An arginine on a loop of the target, the N-terminal domain of a resolvase from Bacillota, marks the site addressed here. The starting antibody Fv forms a salt bridge with it and also reaches the target's N-terminal segment and a helix bearing acidic and aromatic side chains.

Target sequence: MSVNLVPAVIAVKAGKDKAGQNAIVHQVAQITTKCCYYNVEIVEGFVSFGGLKDIKKEAIKIFEKKAYRYLMIYSPTQFTQNEKEYREFVEELEQFYNIHVKQLRP

Starting Fv: VH: QVQLQQSGAELMNPGASVKISCKSTGYTFANRGIEWVKQRPGHGLEWMGEILLGTSYFNHNEKFKGKAIFTADASSNTAYMELSSLTSEDSAVYYCARNGRPGGQLLAYWGQGTLVTVSA VL: DVLMTQTPLSLPVSLGDQASISCRSSQTLLDKDVKNYLEWYLQKPGQSPKLLIYKTSTRASGVPDRVSGSGSGTDFTLKISRVEAEDLGVYYCFQRRGDTLTFGGGTKLEIK

The predicted pose of the binder on its target:
């Protein structure tokens, strides 16, 4: 079967302590396990210690260097507790950059 | 300076296939979406789909699935659109276009257009 | 899906007149705070379309200040304060929503 793989970037949230570093491995493992469900090819990944503004900035920087369509995250709650802020982030990336945010968990 | 150069006009028989090229110059590898747009005589613009140069990714307007096939040659920065089973409804000018800098300008750069005429 | 309805279909003017072209998107934003970005293109006879306005109101490079865009939600307007011969042609509004791109039906700006 011929597969039209969607190029994707992974953003993972880091913490400062060892538990936060172990969370990086968990996020990467969960996202990569779901790759076949989304028919994606991972072309880049990055680690963020910040919120939505930080991952938006990095996603746009990568967009300038590499062609991709999906930004994959584990859960929005790792980056913001504000649902309105998250919707604005998603719609800006979609409407302006044609980047679709995919989340594994609510 | 980004420039898009399309292949020349085509006169085709019904039922044939035609392949249109769109060569991109003056552009870095990043941000390589090529959009295809149809304009029939006396009609407006209609988005057909896209290909993302340097990847295997393509996306269609549902109306054009089965009609158009998008391919590319990344080494020459050239996108292709092949139209199959041509009918008179496929007689149109076909444009390629691509986005500008991040932050807007979704179709900032346009090719010159390729006229396809399907005769009896 | 987004449907883009432009009015009027044809807009006859005299040189020096103000012109106003409307574009209405069928898909409203579910959240009143989410911006709905729109672009405007001009296609002169025998030419490829050219970007005039992006982000609803930002002029592209080389577009004179007599051309302006405005709007929000589902309703958008392009205005030309003093029409010149170089402004004649067909104007298209344009929007991306999801992975779909949609043009309006076009508005022909022409001399009376």
């Amino acid at each position: 079967m011929s597969v039209n793989l969607v190029p994707a970037v992974i953003a993972v949230k880091a913490g400062k302590d060892k538990a936060g570093q172990n969370a990086i491995v968990h996020q990467v493992a969960q996202i990569t396990t779901k790759c076949c469900y989304y028919n994606v090819e991972i072309v880049e990944g990055f680690v963020s210690f910040g919120g939505l503004k930080d991952i938006k900035k990095e996603a746009i920087k990568i967009f300038e260097k590499k062609a991709y369509r999906y930004l994959m995250i584990y859960s929005p709650t790792q980056f913001t507790q504000n649902e309105k802020e998250y919707r604005e982030f998603v719609e800006e990336l979609e409407q302006f950059y044609n980047i679709h945010v995919k989340q594994l968990r609510p | 300076q980004v420039q898009l150069q399309q292949s020349g006009a085509e006169l085709m028989n019904p039922g044939a296939s035609v392949k249109i090229s769109c060569k991109s110059t003056g552009y870095t590898f990043a941000n390589r979406g090529i959009e295809w747009v149809k304009q029939r005589p006396g009609h407006g613009l209609e988005w057909m789909g896209e290909i993302l140069l340097g990847t295997s990714y393509f996306n269609h307007n549902e109306k054009f699935k089965g009609k158009a096939i998008f391919t590319a040659d990344a080494s020459s920065n050239t996108a292709y659109m092949e139209l199959s089973s041509l009918t008179s409804e496929d007689s149109a000018v076909y444009y390629c276009a691509r986005n500008g800098r991040p932050g807007g300008q979704l179709l900032a750069y346009w090719g010159q257009g390729t006229l396809v005429t399907v005769s009896a | 899906d987004v449907l883009m309805t432009q009015t009027p279909l044809s807009l006859p003017v005299s040189l020096g007149d103000q012109a106003s072209i409307s574009c209405r998107s069928s898909q409203t934003l579910l959240d009143k705070d989410v911006k709905n970005y729109l672009e405007w293109y001009l296609q002169k006879p025998g030419q490829s379309p050219k970007l005039l306005i992006y982000k609803t109101s930002t002029r592209a490079s080389g577009v004179p200040d007599r051309v302006s865009g405005s709007g929000s939600g589902t309703d958008f307007t392009l205005k030309i304060s003093r029409v010149e011969a170089e402004d004649l042609g067909v104007y298209y509004c344009f929007q991306r929503r999801g992975d779909t791109l949609t043009f309006g039906g076009g508005t022909k700006l022409e001399i009376k």

All structures and binding effects come from computation, not measurement. Binder residues are marked HC (heavy chain) or LC (light chain), and unmarked residues belong to the target. Numbering is sequential along each chain and follows no antibody scheme. Each step modifies the current lead, initially the starting Fv.

## Step 1: HC 56 and LC 96

HC S56→Q changes a serine that grazes N4 and L5, and LC R96→I removes an arginine that lies against N98 and hydrogen-bonds to it. This form is predicted to perform far worse than the current lead. No reliable pose emerges. Isoleucine's side chain cannot supply the hydrogen bond, although either replacement could be responsible.

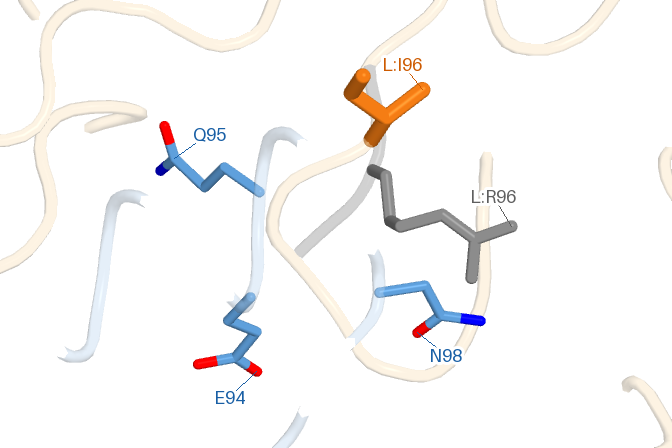
LC R96→I overlaid on the earlier pose near E94, Q95 and N98, with the old side chain gray, the new one orange and target residues blue. These views use one predicted model apiece and draw its polar contacts as dashes; the text counts only contacts that most of the models share.

## Step 2: HC 33 and 99

HC G33→D and HC N99→F alter a glycine that just reaches R69 and an asparagine without steady target contact. Predicted affinity rises, and the variant becomes the current lead. HC D33 forms a salt bridge with R69 and a hydrogen bond to N98, while HC F99 brushes N98. HC N31 loses its packing on F63, and HC L52 on R69. The new charge pair plausibly outweighs these losses, though neither replacement is tested alone.

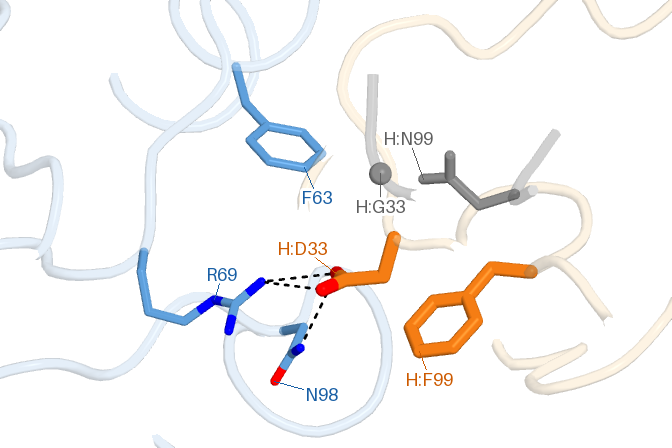
HC G33→D and HC N99→F with F63, R69 and N98.

## Step 3: HC 52 and LC 98

HC L52→R replaces a leucine resting on A67 and Y68, and LC G98→L a glycine skimming H100. In the model, the pair greatly weakens binding, and the complex has no dependable arrangement. A positive charge near R69 may be unwelcome, or the added leucine may crowd its loop.

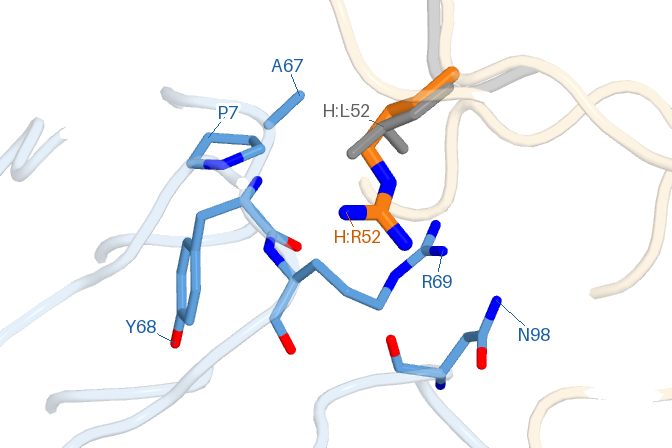
HC L52→R overlaid on the earlier pose near A67, Y68 and R69.

## Step 4: HC 31 and 57

HC N31→L changes a residue in light contact with F63, and HC Y57→M removes a ring lying across N4, V6, P7 and R69. The prediction suggests much poorer binding, with no trustworthy pose. Flexible methionine may be a poor substitute for the broad aromatic surface, but the leucine could also contribute.

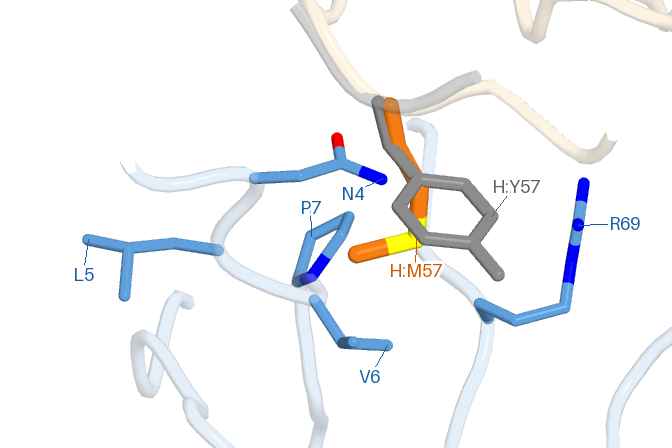
HC Y57→M overlaid on the earlier pose near N4, V6, P7 and R69.

## Step 5: HC 103 and LC 98

HC G103→Q and LC G98→T add side chains to glycines that graze F96 and H100, respectively. This form is predicted to perform on a par with the current lead and is not retained. The pose shifts, and neither new residue holds a target contact. Elsewhere, HC R101 settles against F96 and LC Y37 hydrogen-bonds to E94, with no evident net benefit.

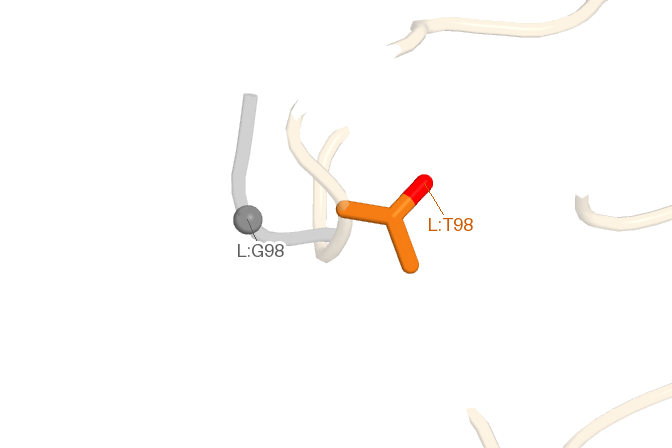
LC G98→T, with the old binder overlaid on the new pose and no target residue near enough to draw.

## Step 6: HC 32 and 106

HC R32→W replaces an arginine packed against F63, and HC L106→S a leucine at the edge of Q95. Computed affinity falls sharply. The binder moves, leaving both new side chains without steady target contact. Rigid tryptophan may not fit where the flexible arginine lay, and serine may support its loop less well.

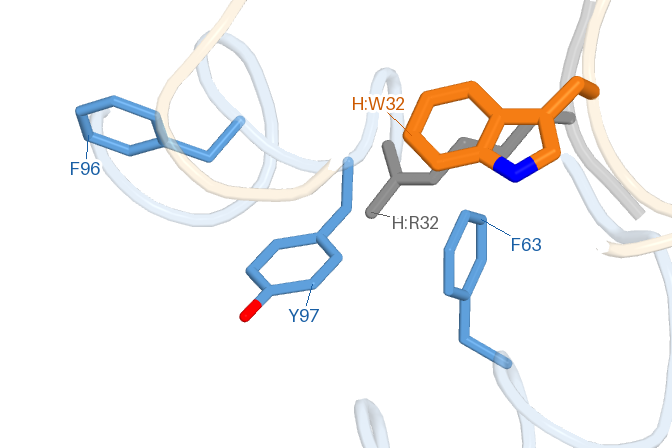
HC R32→W with F63, F96 and Y97.

## Step 7: HC 32, HC 57 and LC 99

HC R32→N shortens the side chain on F63, HC Y57→G removes the ring covering N4, V6, P7 and R69, and LC D99→W enlarges a residue grazing H100. Together they severely weaken modelled binding, and the pose is uncertain. Lost heavy-chain packing is a likely cause.

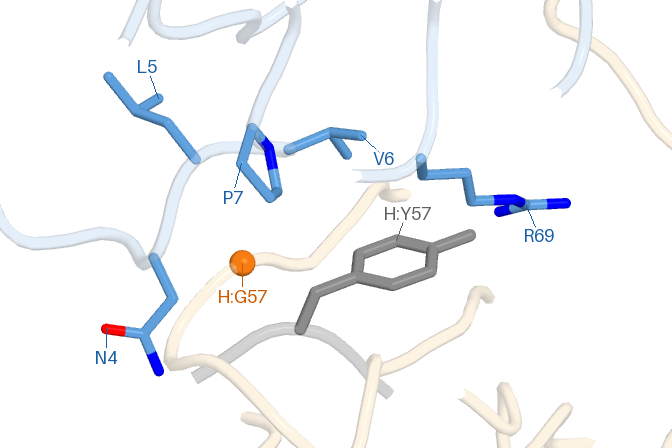
HC Y57→G with N4, V6, P7 and R69.

## Step 8: HC 55 and 101

HC T55→S trims a threonine lying against P7 and A67, and HC R101→P replaces an arginine with no stable target contact. The calculation suggests better binding, and both replacements enter the current lead. HC S55 keeps only the A67 contact, HC P101 stays off the target, and LC K35 now meets E91. These contacts do not readily explain the gain, though proline may stiffen its loop favorably.

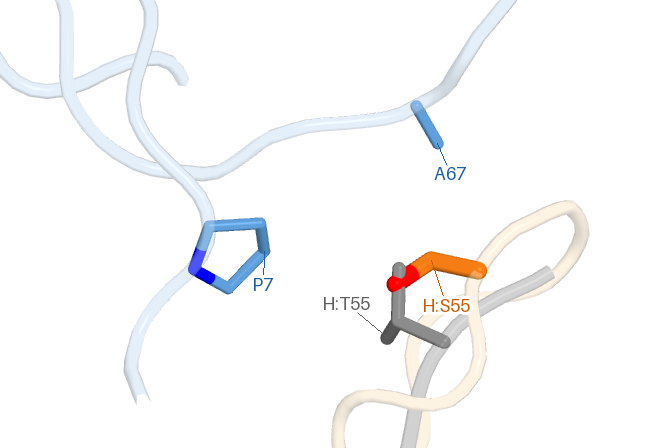
HC T55→S with P7 and A67.

## Step 9: LC 30 and 99

LC L30→D changes a leucine lacking steady target contact, and LC D99→W an aspartate brushing H100. This form is expected to bind about as well as the current lead, which stands. The tryptophan lies against R69, Y70 and H100, and HC L52 regains R69. Tryptophan thus appears tolerated here, which points to the heavy-chain replacements as the problem in step 7.

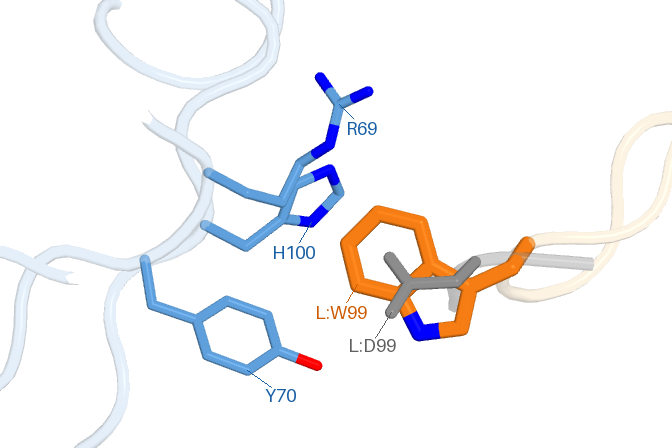
LC D99→W with R69, Y70 and H100.

## Step 10: HC 56, 58 and 102

HC S56→G changes a serine grazing N4, HC F58→Q a residue with packing and a backbone hydrogen bond to N4, and HC P102→E a proline resting on Q95 and F96. Predicted affinity rises, and all three are carried forward.

HC G56 still grazes N4, HC Q58 keeps just the backbone bond, and HC E102 only skims F96. Elsewhere, LC R96 gains a salt bridge with E94, LC D99 a hydrogen bond to H100, and HC L52 packing on R69. HC R32 loses its hydrogen bonds to the F63 and E64 backbone, and LC K35 leaves E91. The benefit may therefore be indirect, arising from rearranged contacts.

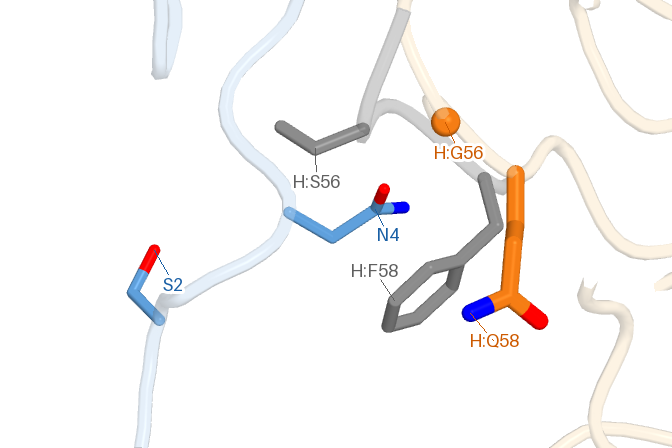
HC F58→Q and HC S56→G with S2 and N4.

## Step 11: HC 31 and 32

HC N31→F alters a residue whose backbone hydrogen-bonds to that of F96, and HC R32→Q one that lies on F63 and A67. The pair greatly weakens predicted binding, leaving no reliable pose. The bulky ring may displace the backbone bond, and glutamine lacks arginine's reach and charge.

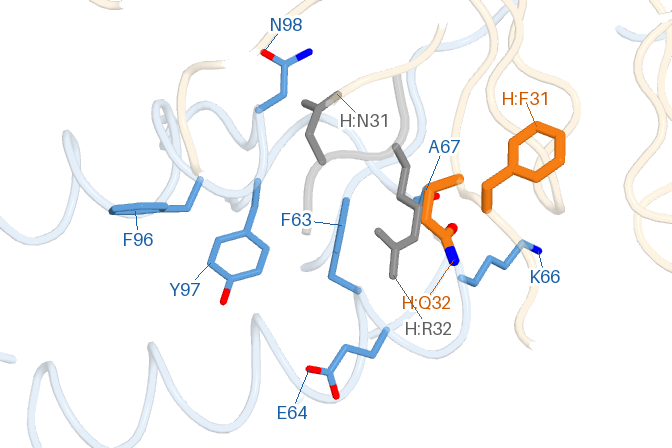
HC N31→F and HC R32→Q with F63, A67, F96 and Y97.

## Step 12: HC 31, HC 32 and LC 55

HC N31→H and HC R32→H change the same partners of F96, F63 and A67, while LC K55→T removes a lysine hydrogen-bonded to Q95. Modelling suggests far poorer binding and cannot place the binder with confidence. The rings may fit the heavy-chain loop badly, and threonine is probably too short to reach Q95.

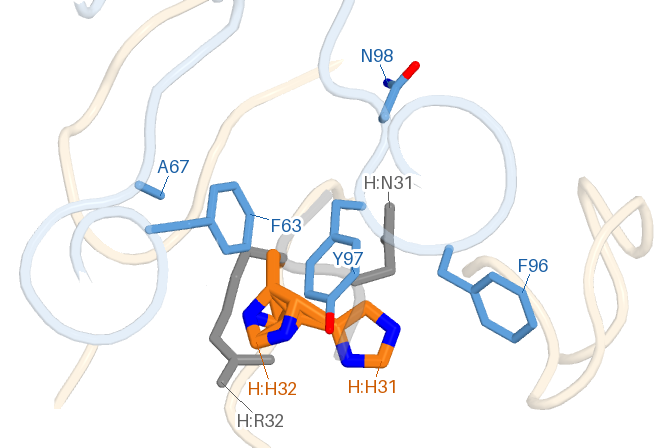
HC N31→H and HC R32→H overlaid on the earlier pose near F63, A67 and F96.

## Step 13: HC 30 and 32

HC A30→P replaces an alanine against Y97, and HC R32→K the arginine on F63 and A67. This form is predicted to match the current lead and is not adopted. Proline keeps the Y97 contact, while lysine rests on F63 and hydrogen-bonds to the F63 and E64 backbone. Among other adjustments, LC K35 forms a salt bridge with E91, and LC Y37 moves its hydrogen bond from E91 to E94. A long, positive side chain seems to suffice at HC 32.

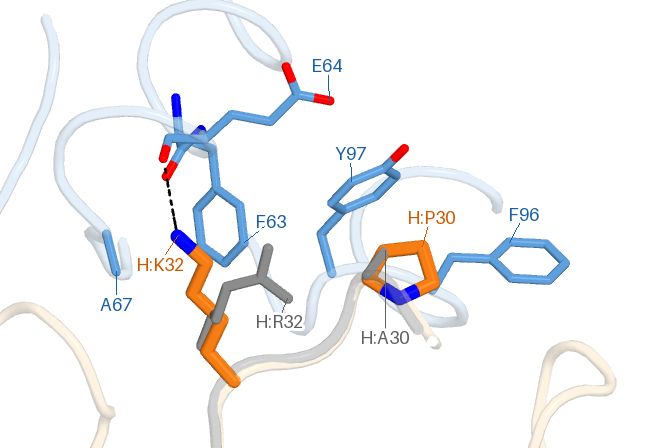
HC A30→P and HC R32→K with F63, E64, A67 and Y97.

## Step 14: HC 31 and 52

HC N31→W enlarges the residue bonded to the F96 backbone, and HC L52→E puts a charge where leucine covers A67, Y68 and R69. Computed affinity drops steeply, and no pose is convincing. Together with step 3, this suggests that HC 52 prefers a nonpolar side chain to either charge, although tryptophan alone might cause the loss.

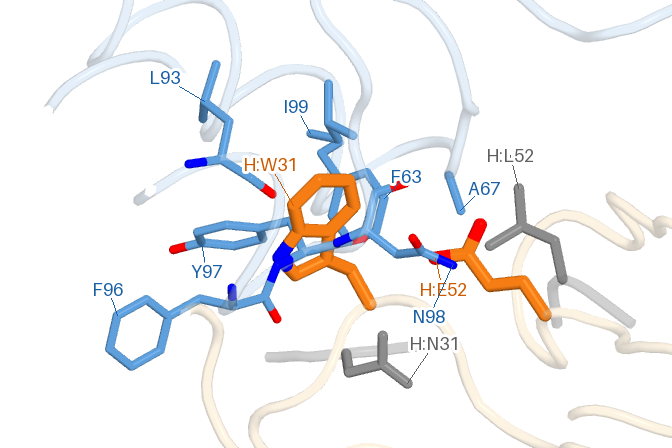
HC N31→W and HC L52→E overlaid on the earlier pose near F63, A67, F96 and Y97.

## Step 15: HC 33 and 99

HC D33→G removes the carboxylate that bonds to R69 and N98, and HC F99→R replaces a ring now packed against N98. The pair strongly weakens predicted binding. In a shifted pose, HC R99 hydrogen-bonds to the F96 backbone, while HC G33 holds no steady contact. HC A30 loses its packing on Y97, HC N31 its bond to F96, and HC R32 its packing on A67. New contacts with P7 and R69 apparently cannot compensate, suggesting that the original pair anchors this region.

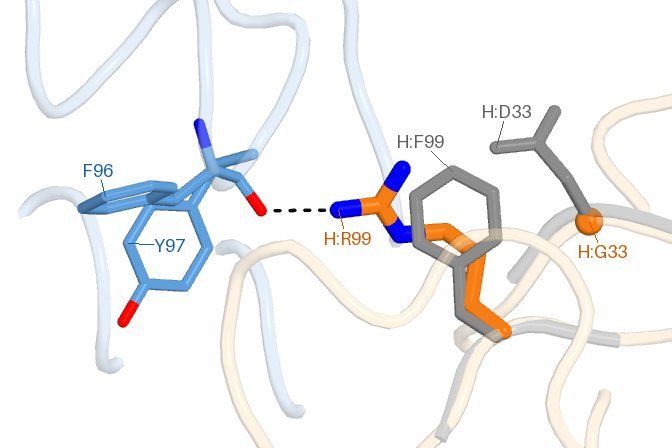
HC D33→G and HC F99→R near F96 and Y97, with the old binder overlaid on the new pose.

## Step 16: HC 58, LC 55 and LC 96

HC Q58→S changes the residue with a backbone bond to N4, LC K55→Y the lysine bonded to Q95, and LC R96→T the arginine holding E94 through a salt bridge, a hydrogen bond and packing. The prediction indicates much poorer binding, without a dependable pose. Loss of the arginine is a plausible cause shared with step 1, but it is never isolated.

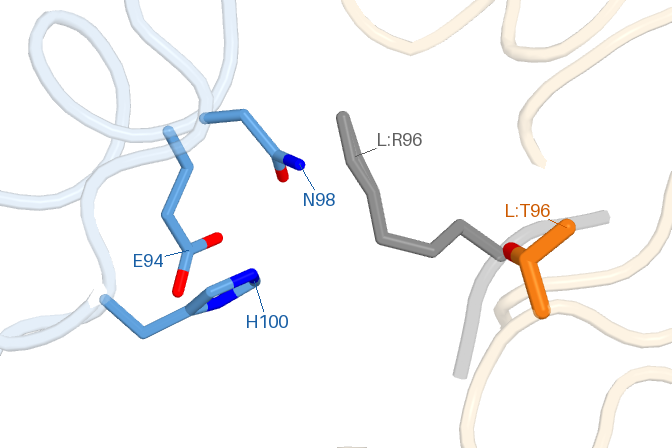
LC R96→T with E94, N98 and H100.

## The resulting design

The best design combines HC G33→D, T55→S, S56→G, F58→Q, N99→F, R101→P and P102→E with an unchanged light chain. It is predicted to bind far better than the starting Fv, and its interface is modelled with confidence.

Final Fv: VH: QVQLQQSGAELMNPGASVKISCKSTGYTFANRDIEWVKQRPGHGLEWMGEILLGSGYQNHNEKFKGKAIFTADASSNTAYMELSSLTSEDSAVYYCARFGPEGGQLLAYWGQGTLVTVSA VL: DVLMTQTPLSLPVSLGDQASISCRSSQTLLDKDVKNYLEWYLQKPGQSPKLLIYKTSTRASGVPDRVSGSGSGTDFTLKISRVEAEDLGVYYCFQRRGDTLTFGGGTKLEIK

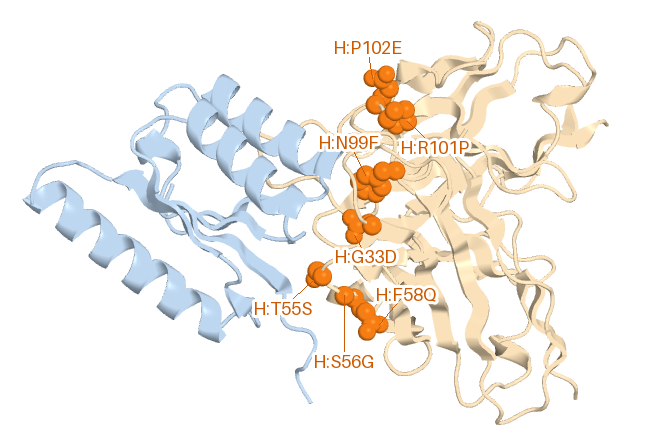
The final complex, with the target pale blue, the binder pale orange and side chains that differ from the start as orange spheres.

Because every step combines replacements, preferences at single positions are inferences. Around R69, the predictions favor acidic side chains at HC 33 and HC 50 and a nonpolar leucine at HC 52, with phenylalanine at HC 99 against N98. They favor an aromatic ring at HC 57 over N4 to P7, and arginine or lysine at HC 32 beside F63. Along the helix, polar partners suit the target: LC R96 for E94, LC K55 for Q95 and LC Y37 for E91, with HC N31 bonding to the F96 backbone.

HC 58, which bonds through the backbone, tolerates some change, as do HC 30 and LC 99. The predictions disfavor designs with hydrophobic or ring-bearing residues at HC 31, a charge at HC 52 or no ring at HC 57, and those that give up the HC D33 and HC F99 pair or the long basic side chains at HC 32, LC 55 and LC 96.